The target was a cation-binding protein from a Candidatus Bathyarchaeota archaeon, or possibly one domain of it.

Target sequence: MLPVDILISEHRLIEKMVGILEREINKTVATRSFDLNFIAAVVDFFRTYVDRYHHGKEEGGLFKALSNKRLSDADHKMMLELEEEHAFARKTVKSLESAREEYAAGKEEELNMISDLLKMLAALYPSHICKEDEQFFIPCMNYFTQDEQKTMLDDFMEFDRNFTINSYKRIVEELGS

The starting design was a minibinder of 63 residues, with an opening loop and two helices.

Starting sequence: MKVKFSKKEKKLVLLLLKDFIDFMIVVKKIAKDSNSFSEEIIDEIWDIMFDEMLKILSESKKQ

Predicted structure:
Amino acid sequence: MLPVDILISEHRLIEKMVGILEREINKTVATRSFDLNFIAAVVDFFRTYVDRYHHGKEEGGLFKALSNKRLSDADHKMMLELEEEHAFARKTVKSLESAREEYAAGKEEELNMISDLLKMLAALYPSHICKEDEQFFIPCMNYFTQDEQKTMLDDFMEFDRNFTINSYKRIVEELGS
Amino acid sequence: MKVKFSKKEKKLVLLLLKDFIDFMIVVKKIAKDSNSFSEEIIDEIWDIMFDEMLKILSESKKQ
């Protein structure tokens, strides 16, 4: 088992949430509203499961370790792109939280802002995940010895012991029904 | 009436996003190479560009 196999497996739940986002965006064409509890759940999912949990291992584990290696120009450029996409997603979620607060306060024009922010997340993540799954993560294991990979895997498993991922799996299942 | 989130709109969002990402990578490289822009100034540029991207998307729907 490679350390990046853990990260790749976590992308599957993010993809399920993206499908839910697309469904809800399209549903607003008829309903002309968003459920405030839905938006709060989306903010929590992307801030906690995706950013603190999943990106925490990517940035604090994998990318930090890669920064100590002599990356090819192509791998270095890809890592910079992925990091910037993480920052973009982080800002998008922050903006989504603010738009939800204004919508809840009665600013109905924020409906369009919420829709645009959800569209940005739904467009970003499939492309982002494809680059990580198919182009970057597995080849980057070649920068590490087997001992370094074992250490990274152990660190990811310890990180996971301090996090309750089953609650987010259930939340996504409930939103999907 | 609102328009469905189409493959065409998704492609447009991705194109704008890629341009934003590429621009900010260049800005950060210039700042590092020239030792000229503080991190606070780079963050401000980032926020301005993000806000302008949102305005572009919002205005493209108004006719």
């Amino acid at each position: 088992m490679l350390p990046v196999d853990i990260l790749i497996s976590e992308h599957r739940l993010i993809e399920k949430m993206v499908g839910i986002l697309e469904r809800e965006i399209n549903k607003t064409v008829a309903t002309r509203s968003f459920d405030l509890n839905f938006i709060a759940a989306v903010v929590d999912f992307f801030r906690t499961y995706v950013d603190r949990y999943h990106h925490g291992k990517e940035e604090g584990g994998l990318f930090k370790a890669l920064s100590n290696k002599r990356l090819s120009d192509a791998d270095h450029k890809m890592m910079l792109e992925l990091e910037e996409e993480h920052a973009f997603a982080r800002k998008t979620v922050k903006s989504l939280e603010s738009a939800r607060e204004e919508y809840a306060a009665g600013k109905e024009e924020e409906l369009n802002m919420i829709s645009d922010l959800l569209k940005m997340l739904a467009a970003l993540y499939p492309s982002h995940i494809c680059k990580e799954d198919e182009q970057f993560f597995i080849p980057c294991m070649n920068y590490f010895t087997q001992d370094e990979q074992k250490t990274m895997l152990d660190d990811f498993m310890e990180f996971d012991r301090n996090f309750t991922i089953n609650s987010y799996k259930r939340i996504v299942e409930e939103l999907g029904s | 009436m609102k328009v469905k989130f189409s493959k065409k709109e998704k492609k447009l969002v991705l194109l704008l996003l890629k341009d934003f990402i590429d621009f900010m990578i260049v800005v950060k490289k210039i700042a590092k190479d020239s030792n000229s822009f503080s991190e606070e100034i780079i963050d401000e540029i980032w926020d301005i560009m993000f806000d302008e991207m949102l305005k572009i998307l919002s205005e493209s729907k108004k006719q």

The site lay across the target's helices. It had a hydrophobic middle, formed by Phe88, Met120, Ala123 and Leu124, bordered by the acidic Glu22, Glu81, Glu84, Glu85 and Asp116 and the basic Lys91 and Lys119. All the structures and binding changes described here were computed, and none was observed in an experiment.

## Trial 1: positions 3 and 9

Changing the binder's valine 3 to glutamine and glutamate 9 to glycine was predicted to be damaging. Loop residue 3 only grazed the target's Val29 and Lys119 in either form. Glu9, in the first helix, had leaned against Lys119 and formed a salt bridge with it, whereas glycine held no lasting contact. That loss, with glycine's tendency to loosen helices, was a plausible cause, although the changes were not separated. The starting design remained the running best.

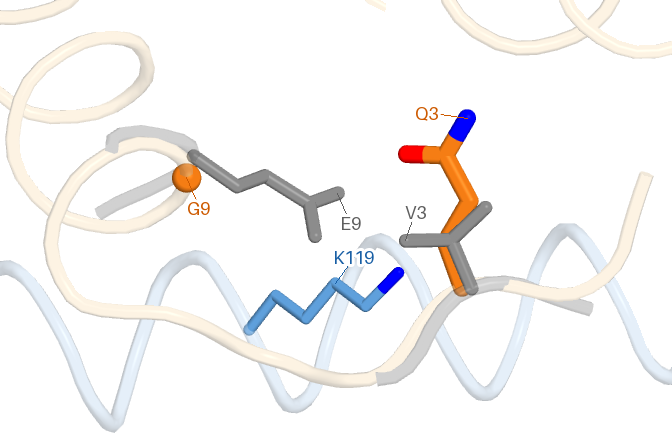
Valine 3 to glutamine and glutamate 9 to glycine near the target's Lys119, with old side chains gray, new ones orange and target residues blue. In every panel, a dashed line is a polar contact in that particular model; the text follows the consensus of the predictions, so the two can differ.

## Trial 2: position 25

Isoleucine 25 to valine, in the binder's first helix, was predicted to be tolerated. Isoleucine had rested on the target's Leu80 and Glu81, and the shorter valine reached only Leu80. The hydrophobic contact survived, which was perhaps enough. With no clear gain, the change was left behind.

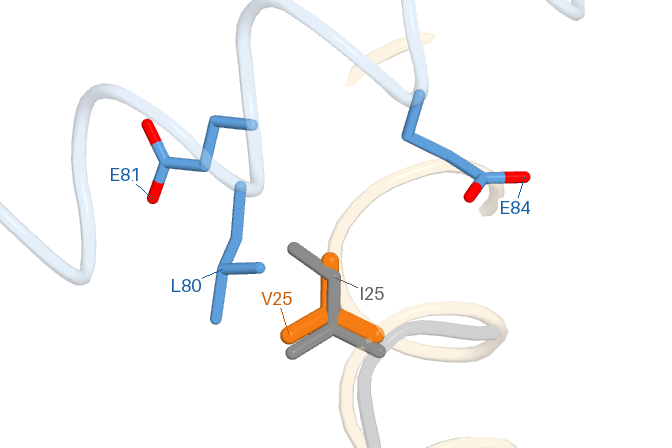
Isoleucine 25 to valine beside the target's Leu80, Glu81 and Glu84.

## Trial 3: position 21

With isoleucine 21 changed to asparagine, the binder was predicted to bind far worse. This first-helix isoleucine had nestled among the target's Glu81, Glu84 and Glu85, and the variant could not be placed reliably on the target. Glutamates have nonpolar stems beneath their charged tips, which isoleucine probably covered better than a small polar residue could. Ile21 stayed.

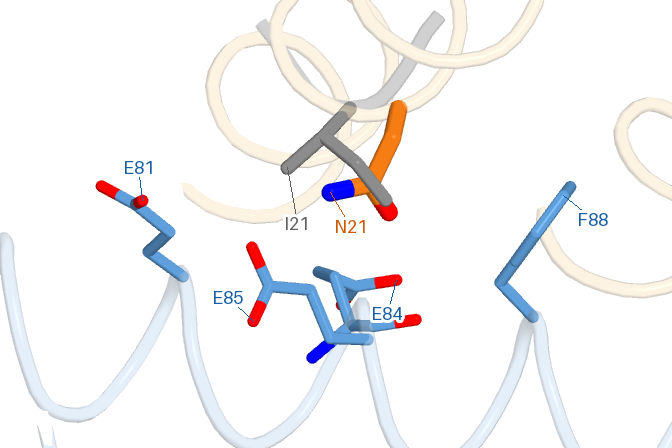
Isoleucine 21 to asparagine among the target's Glu81, Glu84, Glu85 and Phe88.

## Trial 4: position 46

For tryptophan 46 to leucine, in the binder's second helix, the predicted effect was negative. Tryptophan had lain against the target's Ala87, Phe88 and Lys91 and hydrogen-bonded to Glu84. Leucine merely brushed Lys91, and the binder's first-helix contacts shifted, with Ile25 leaving the target's Leu80 and Glu81 for Glu84. Leucine seemed to offer neither the ring's reach nor a polar group for these charged surroundings, and it was not kept.

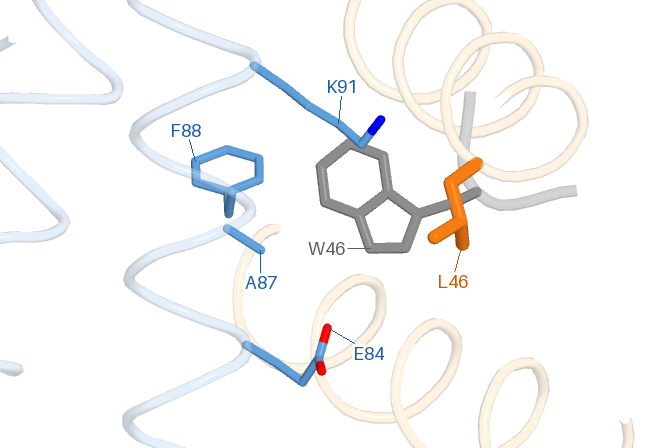
Tryptophan 46 to leucine facing the target's Glu84, Ala87, Phe88 and Lys91.

## Trial 5: position 46

Tryptophan 46 to isoleucine was predicted to be severely damaging. No dependable binding arrangement emerged, so the contacts could not explain why it fared so badly. Like leucine, isoleucine cannot hydrogen-bond to the target's Glu84, and its branch close to the backbone may also have fitted poorly here. The running best was unchanged.

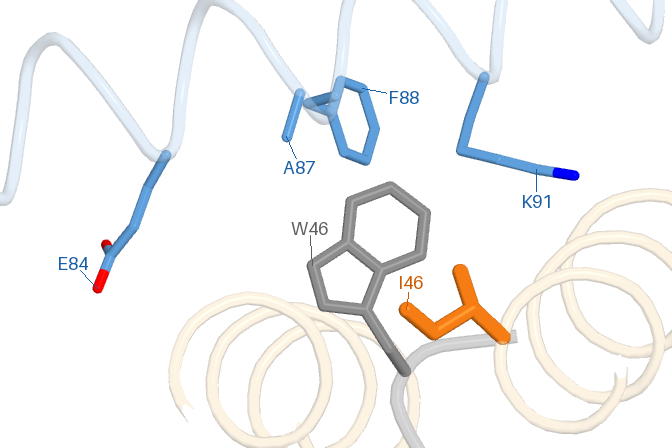
Tryptophan 46 to isoleucine near the target's Glu84, Ala87, Phe88 and Lys91.

## Trial 6: position 9

Changing the binder's glutamate 9 to glutamine had essentially no predicted effect. The salt bridge to the target's Lys119 became a hydrogen bond. Set beside the glycine variant, this suggested that a polar side chain long enough to reach the lysine could serve without a charge. Glu9 was retained.

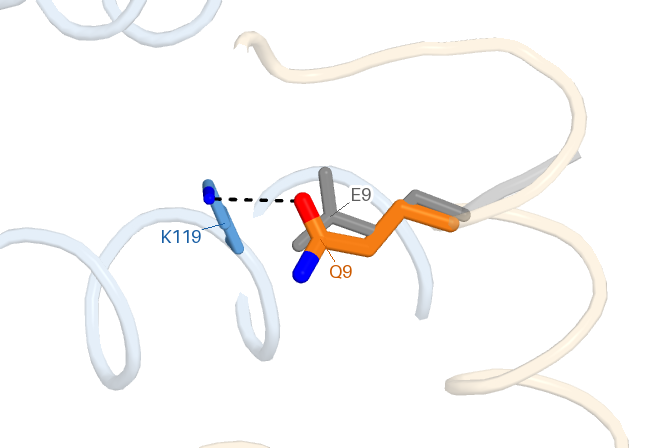
Glutamate 9 to glutamine beside the target's Lys119.

## Trial 7: position 5

In the binder's opening loop, phenylalanine 5 to tyrosine was predicted to be tolerated. Phenylalanine had touched the target's Glu22, Ile25, Lys119 and Ala122. Tyrosine kept Ile25 and Lys119, along with the backbone hydrogen bond to Asn26. Either ring apparently served, and the change was not carried forward.

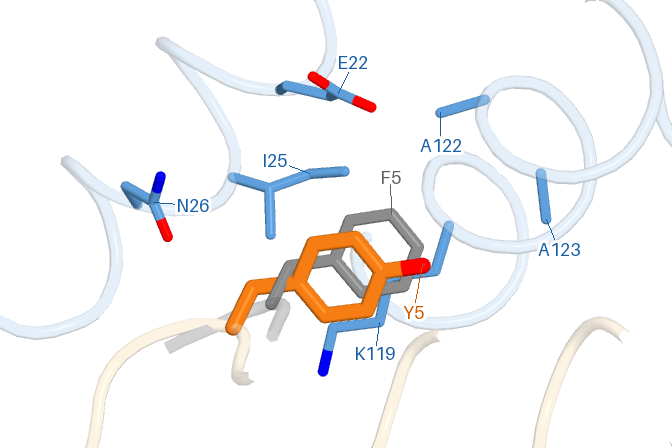
Phenylalanine 5 to tyrosine among the target's Glu22, Ile25, Asn26, Lys119, Ala122 and Ala123.

## Trial 8: positions 20 and 57

A binder carrying phenylalanine 20 to lysine and leucine 57 to arginine was predicted to bind much worse. Phe20, in the first helix, had met the target's Phe88, and Leu57, in the second, had met Met120. The variant's position on the target was uncertain. Burying a charge against such hydrophobic residues is usually costly, but neither change could be blamed individually. Both were dropped.

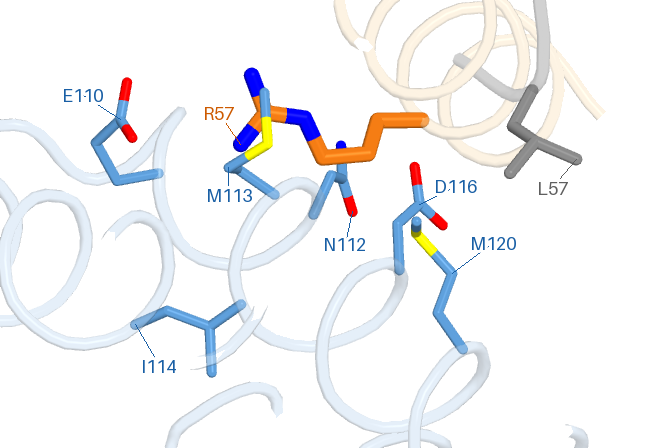
Leucine 57 to arginine, with the variant laid onto the earlier design's pose, near the target's Asn112, Met113, Asp116 and Met120.

## Trial 9: positions 50 and 57

The predicted effect of phenylalanine 50 to valine together with leucine 57 to arginine was strongly negative. From the binder's second helix, Phe50 had spanned the target's Phe88, Lys91, Thr92 and Met120, and again the variant had no trustworthy placement. Valine could have left a hollow there. However, Arg57 was shared with the previous trial and might have accounted for both results. Neither change was kept.

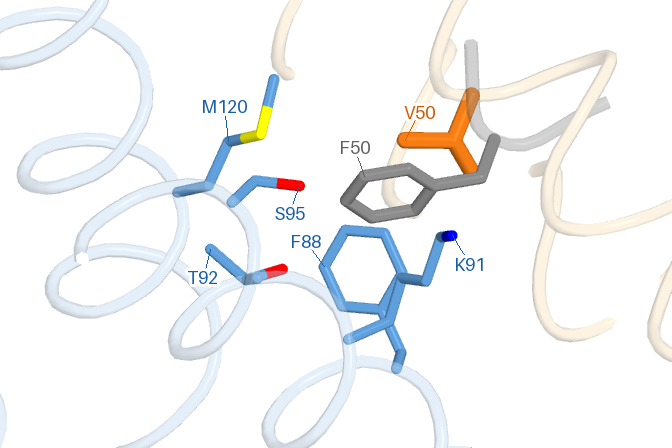
Phenylalanine 50 to valine against the target's Phe88, Lys91, Thr92, Ser95 and Met120.

## Trial 10: positions 2 and 18

Lysine 2 to tryptophan, paired with lysine 18 to tyrosine, left predicted binding about the same. In the binder's loop, Lys2 had skimmed the target's Val29 and Asn112, and tryptophan skimmed only Val29. In the first helix, Lys18 had lacked a stable partner, while tyrosine lay against the target's Glu85 and hydrogen-bonded to Glu85, Ser127 and Lys131. The contacts did not explain why this brought no gain, and the starting design stood.

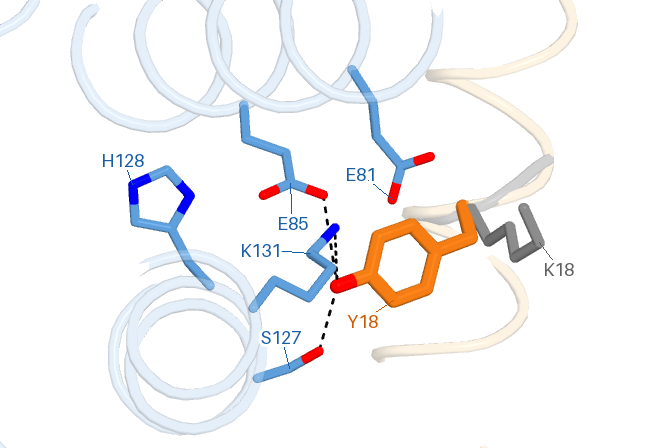
Lysine 18 to tyrosine near the target's Glu81, Glu85, Ser127, His128 and Lys131.

## Trial 11: position 2

Lysine 2 to valine was predicted to be advantageous. Where lysine had hardly engaged, valine settled against the target's Thr28, Leu111, Asn112 and Ser115. The backbones of the binder's Met1 and Val2 now hydrogen-bonded to the target's Asn112, and that of Val3 to Lys119. A compact hydrophobic side chain seemed to fit where long lysine and bulky tryptophan had not, drawing the loop onto the surface. This became the running best.

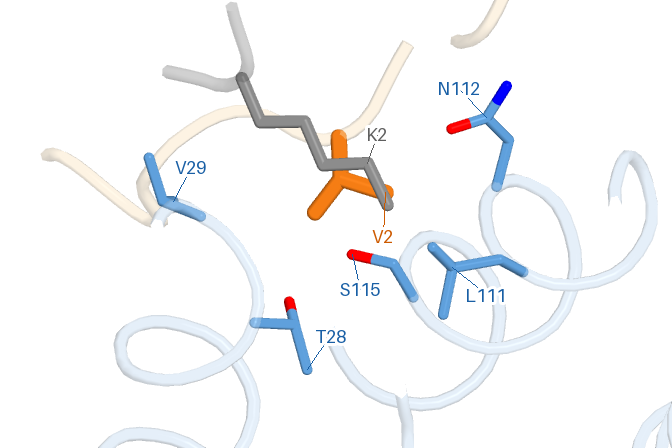
Lysine 2 to valine among the target's Thr28, Val29, Leu111, Asn112 and Ser115.

## Trial 12: positions 21 and 54

Isoleucine 21 to leucine with leucine 54 to phenylalanine was predicted to be highly damaging. The binder's Leu21 kept the target's Glu84 and Glu85 but lost Glu81. In the second helix, Phe54 kept leucine's contacts with the target's Met113, Leu117 and Met120 and added Asp116. Meanwhile the binder's Met24 lost touch with Glu84 and Trp46 lost its hydrogen bond, although Lys28 moved against that glutamate. Either new shape might have disturbed the seating of the helices, and both were discarded.

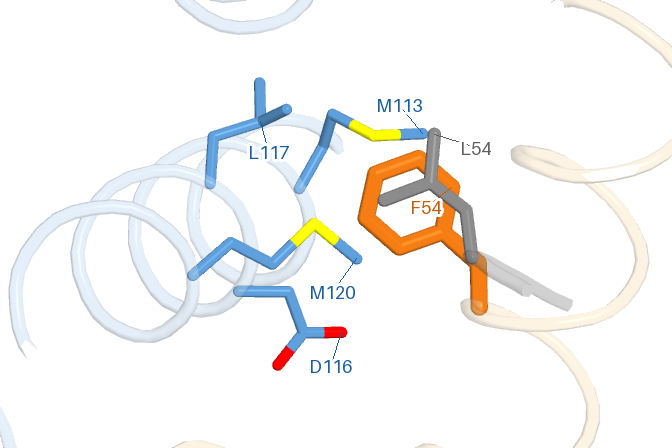
Leucine 54 to phenylalanine against the target's Met113, Asp116, Leu117 and Met120.

## Trial 13: positions 28 and 46

With lysine 28 changed to arginine and tryptophan 46 to glutamine, the binder was predicted to bind better. Arg28, in the first helix, preserved the salt bridge to the target's Glu84 and also lay against that residue. Gln46 gave up tryptophan's hydrogen bond and close packing, only brushing Glu84, Ala87, Phe88 and Lys91, while the binder's Phe50 gained contact with the target's Ser95.

Tryptophan was therefore dispensable, at least alongside Arg28. Polar glutamine may have suited this charged edge better than leucine or isoleucine, or arginine may have made up for the loss. The credit belonged to the pair, and both entered the running best.

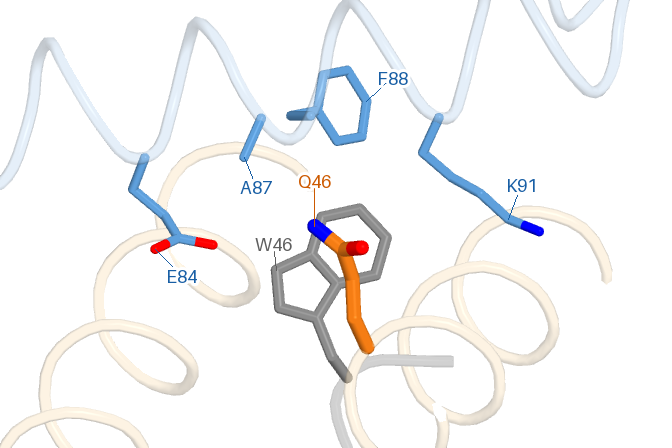
Tryptophan 46 to glutamine facing the target's Glu84, Ala87, Phe88 and Lys91.

## Trial 14: position 13

The predicted effect of valine 13 to isoleucine was neutral. This residue of the binder's first helix still sat on the target's Met120 and Ala123, and now reached Lys119 too. There seemed to be room for an extra carbon but little reward for it, so Val13 remained.

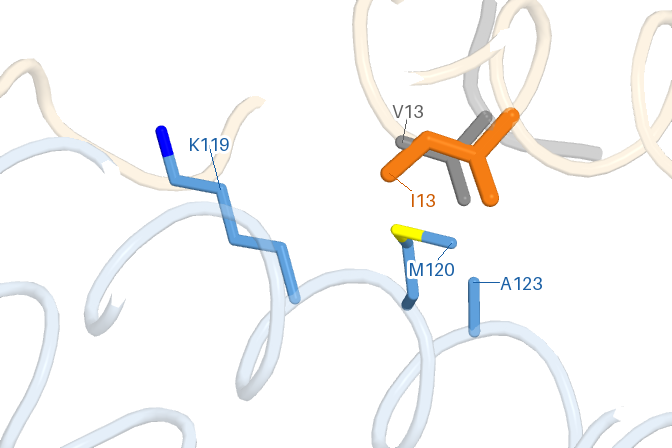
Valine 13 to isoleucine beside the target's Lys119, Met120 and Ala123.

## Trial 15: positions 53 and 57

Methionine 53 to valine and leucine 57 to valine, both in the binder's second helix, were together predicted to be tolerated. Val53 kept the target's Phe88 but lost Met120. Leu57 by now rested on the target's Asp116, as did its replacement. Elsewhere, the binder's Leu14, Leu17 and Phe50 lost some hydrophobic contacts, while Gln46 gained a hydrogen bond to the target's Glu84 and packing with Lys91. These shifts may have balanced out, and the running best stayed as it was.

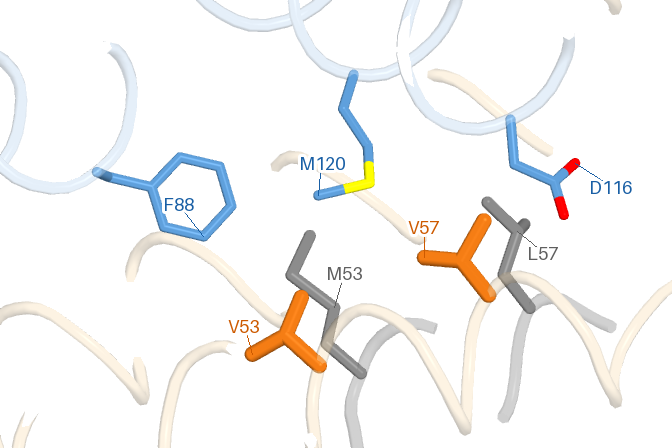
Methionine 53 to valine and leucine 57 to valine near the target's Phe88, Asp116 and Met120.

## Trial 16: position 10

Lysine 10 to arginine, in the binder's first helix, made little difference to predicted binding. Arginine maintained the salt bridge with the target's Glu22 and added a hydrogen bond to the backbone of Ala122. Either positive residue appeared adequate, and the change was not adopted.

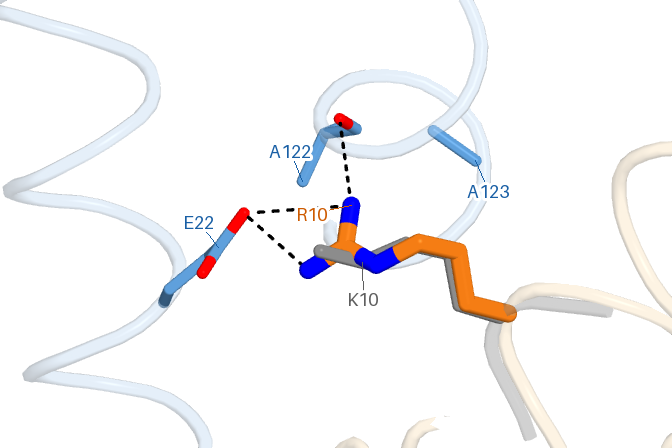
Lysine 10 to arginine near the target's Glu22, Ala122 and Ala123.

## The final design and its site

The best design overall came from trial 13, carrying lysine 2 to valine, lysine 28 to arginine and tryptophan 46 to glutamine. It was predicted to bind better than the start, and its interface was modelled with confidence.

Final sequence: MVVKFSKKEKKLVLLLLKDFIDFMIVVRKIAKDSNSFSEEIIDEIQDIMFDEMLKILSESKKQ

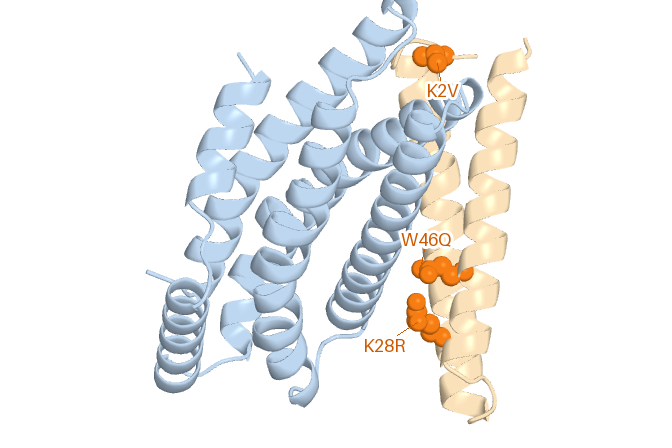
The whole final complex, with the target pale blue, the binder pale orange and the side chains that differ from the start as orange spheres.

The predictions favored a hydrophobic middle, with the binder's Val13, Leu17, Phe20, Phe50, Met53 and Leu54 covering the target's surface around Phe88 and Met120, and Ile21 lying along the glutamate stems. In the loop, they favored compact Val2 beside the target's Leu111 and Asn112, and accepted either phenylalanine or tyrosine at position 5. Around the edge, they favored binder Arg28 against the target's Glu84 in combination with Gln46. Glutamate or glutamine served at binder position 9, facing Lys119, and lysine or arginine at position 10, facing Glu22.

Modest hydrophobic swaps at binder positions 13, 25, 53 and 57 were predicted to be tolerated. The predictions argued against asparagine at 21 and against leucine or isoleucine at 46. From paired changes only, they also cautioned against glycine at 9, charges at 20 and 57, shrinking Phe50, and combining Leu21 with Phe54. Extra contacts alone did not ensure better predicted binding, and the one gain traced to a single change came from a small side chain that seated the loop against the target.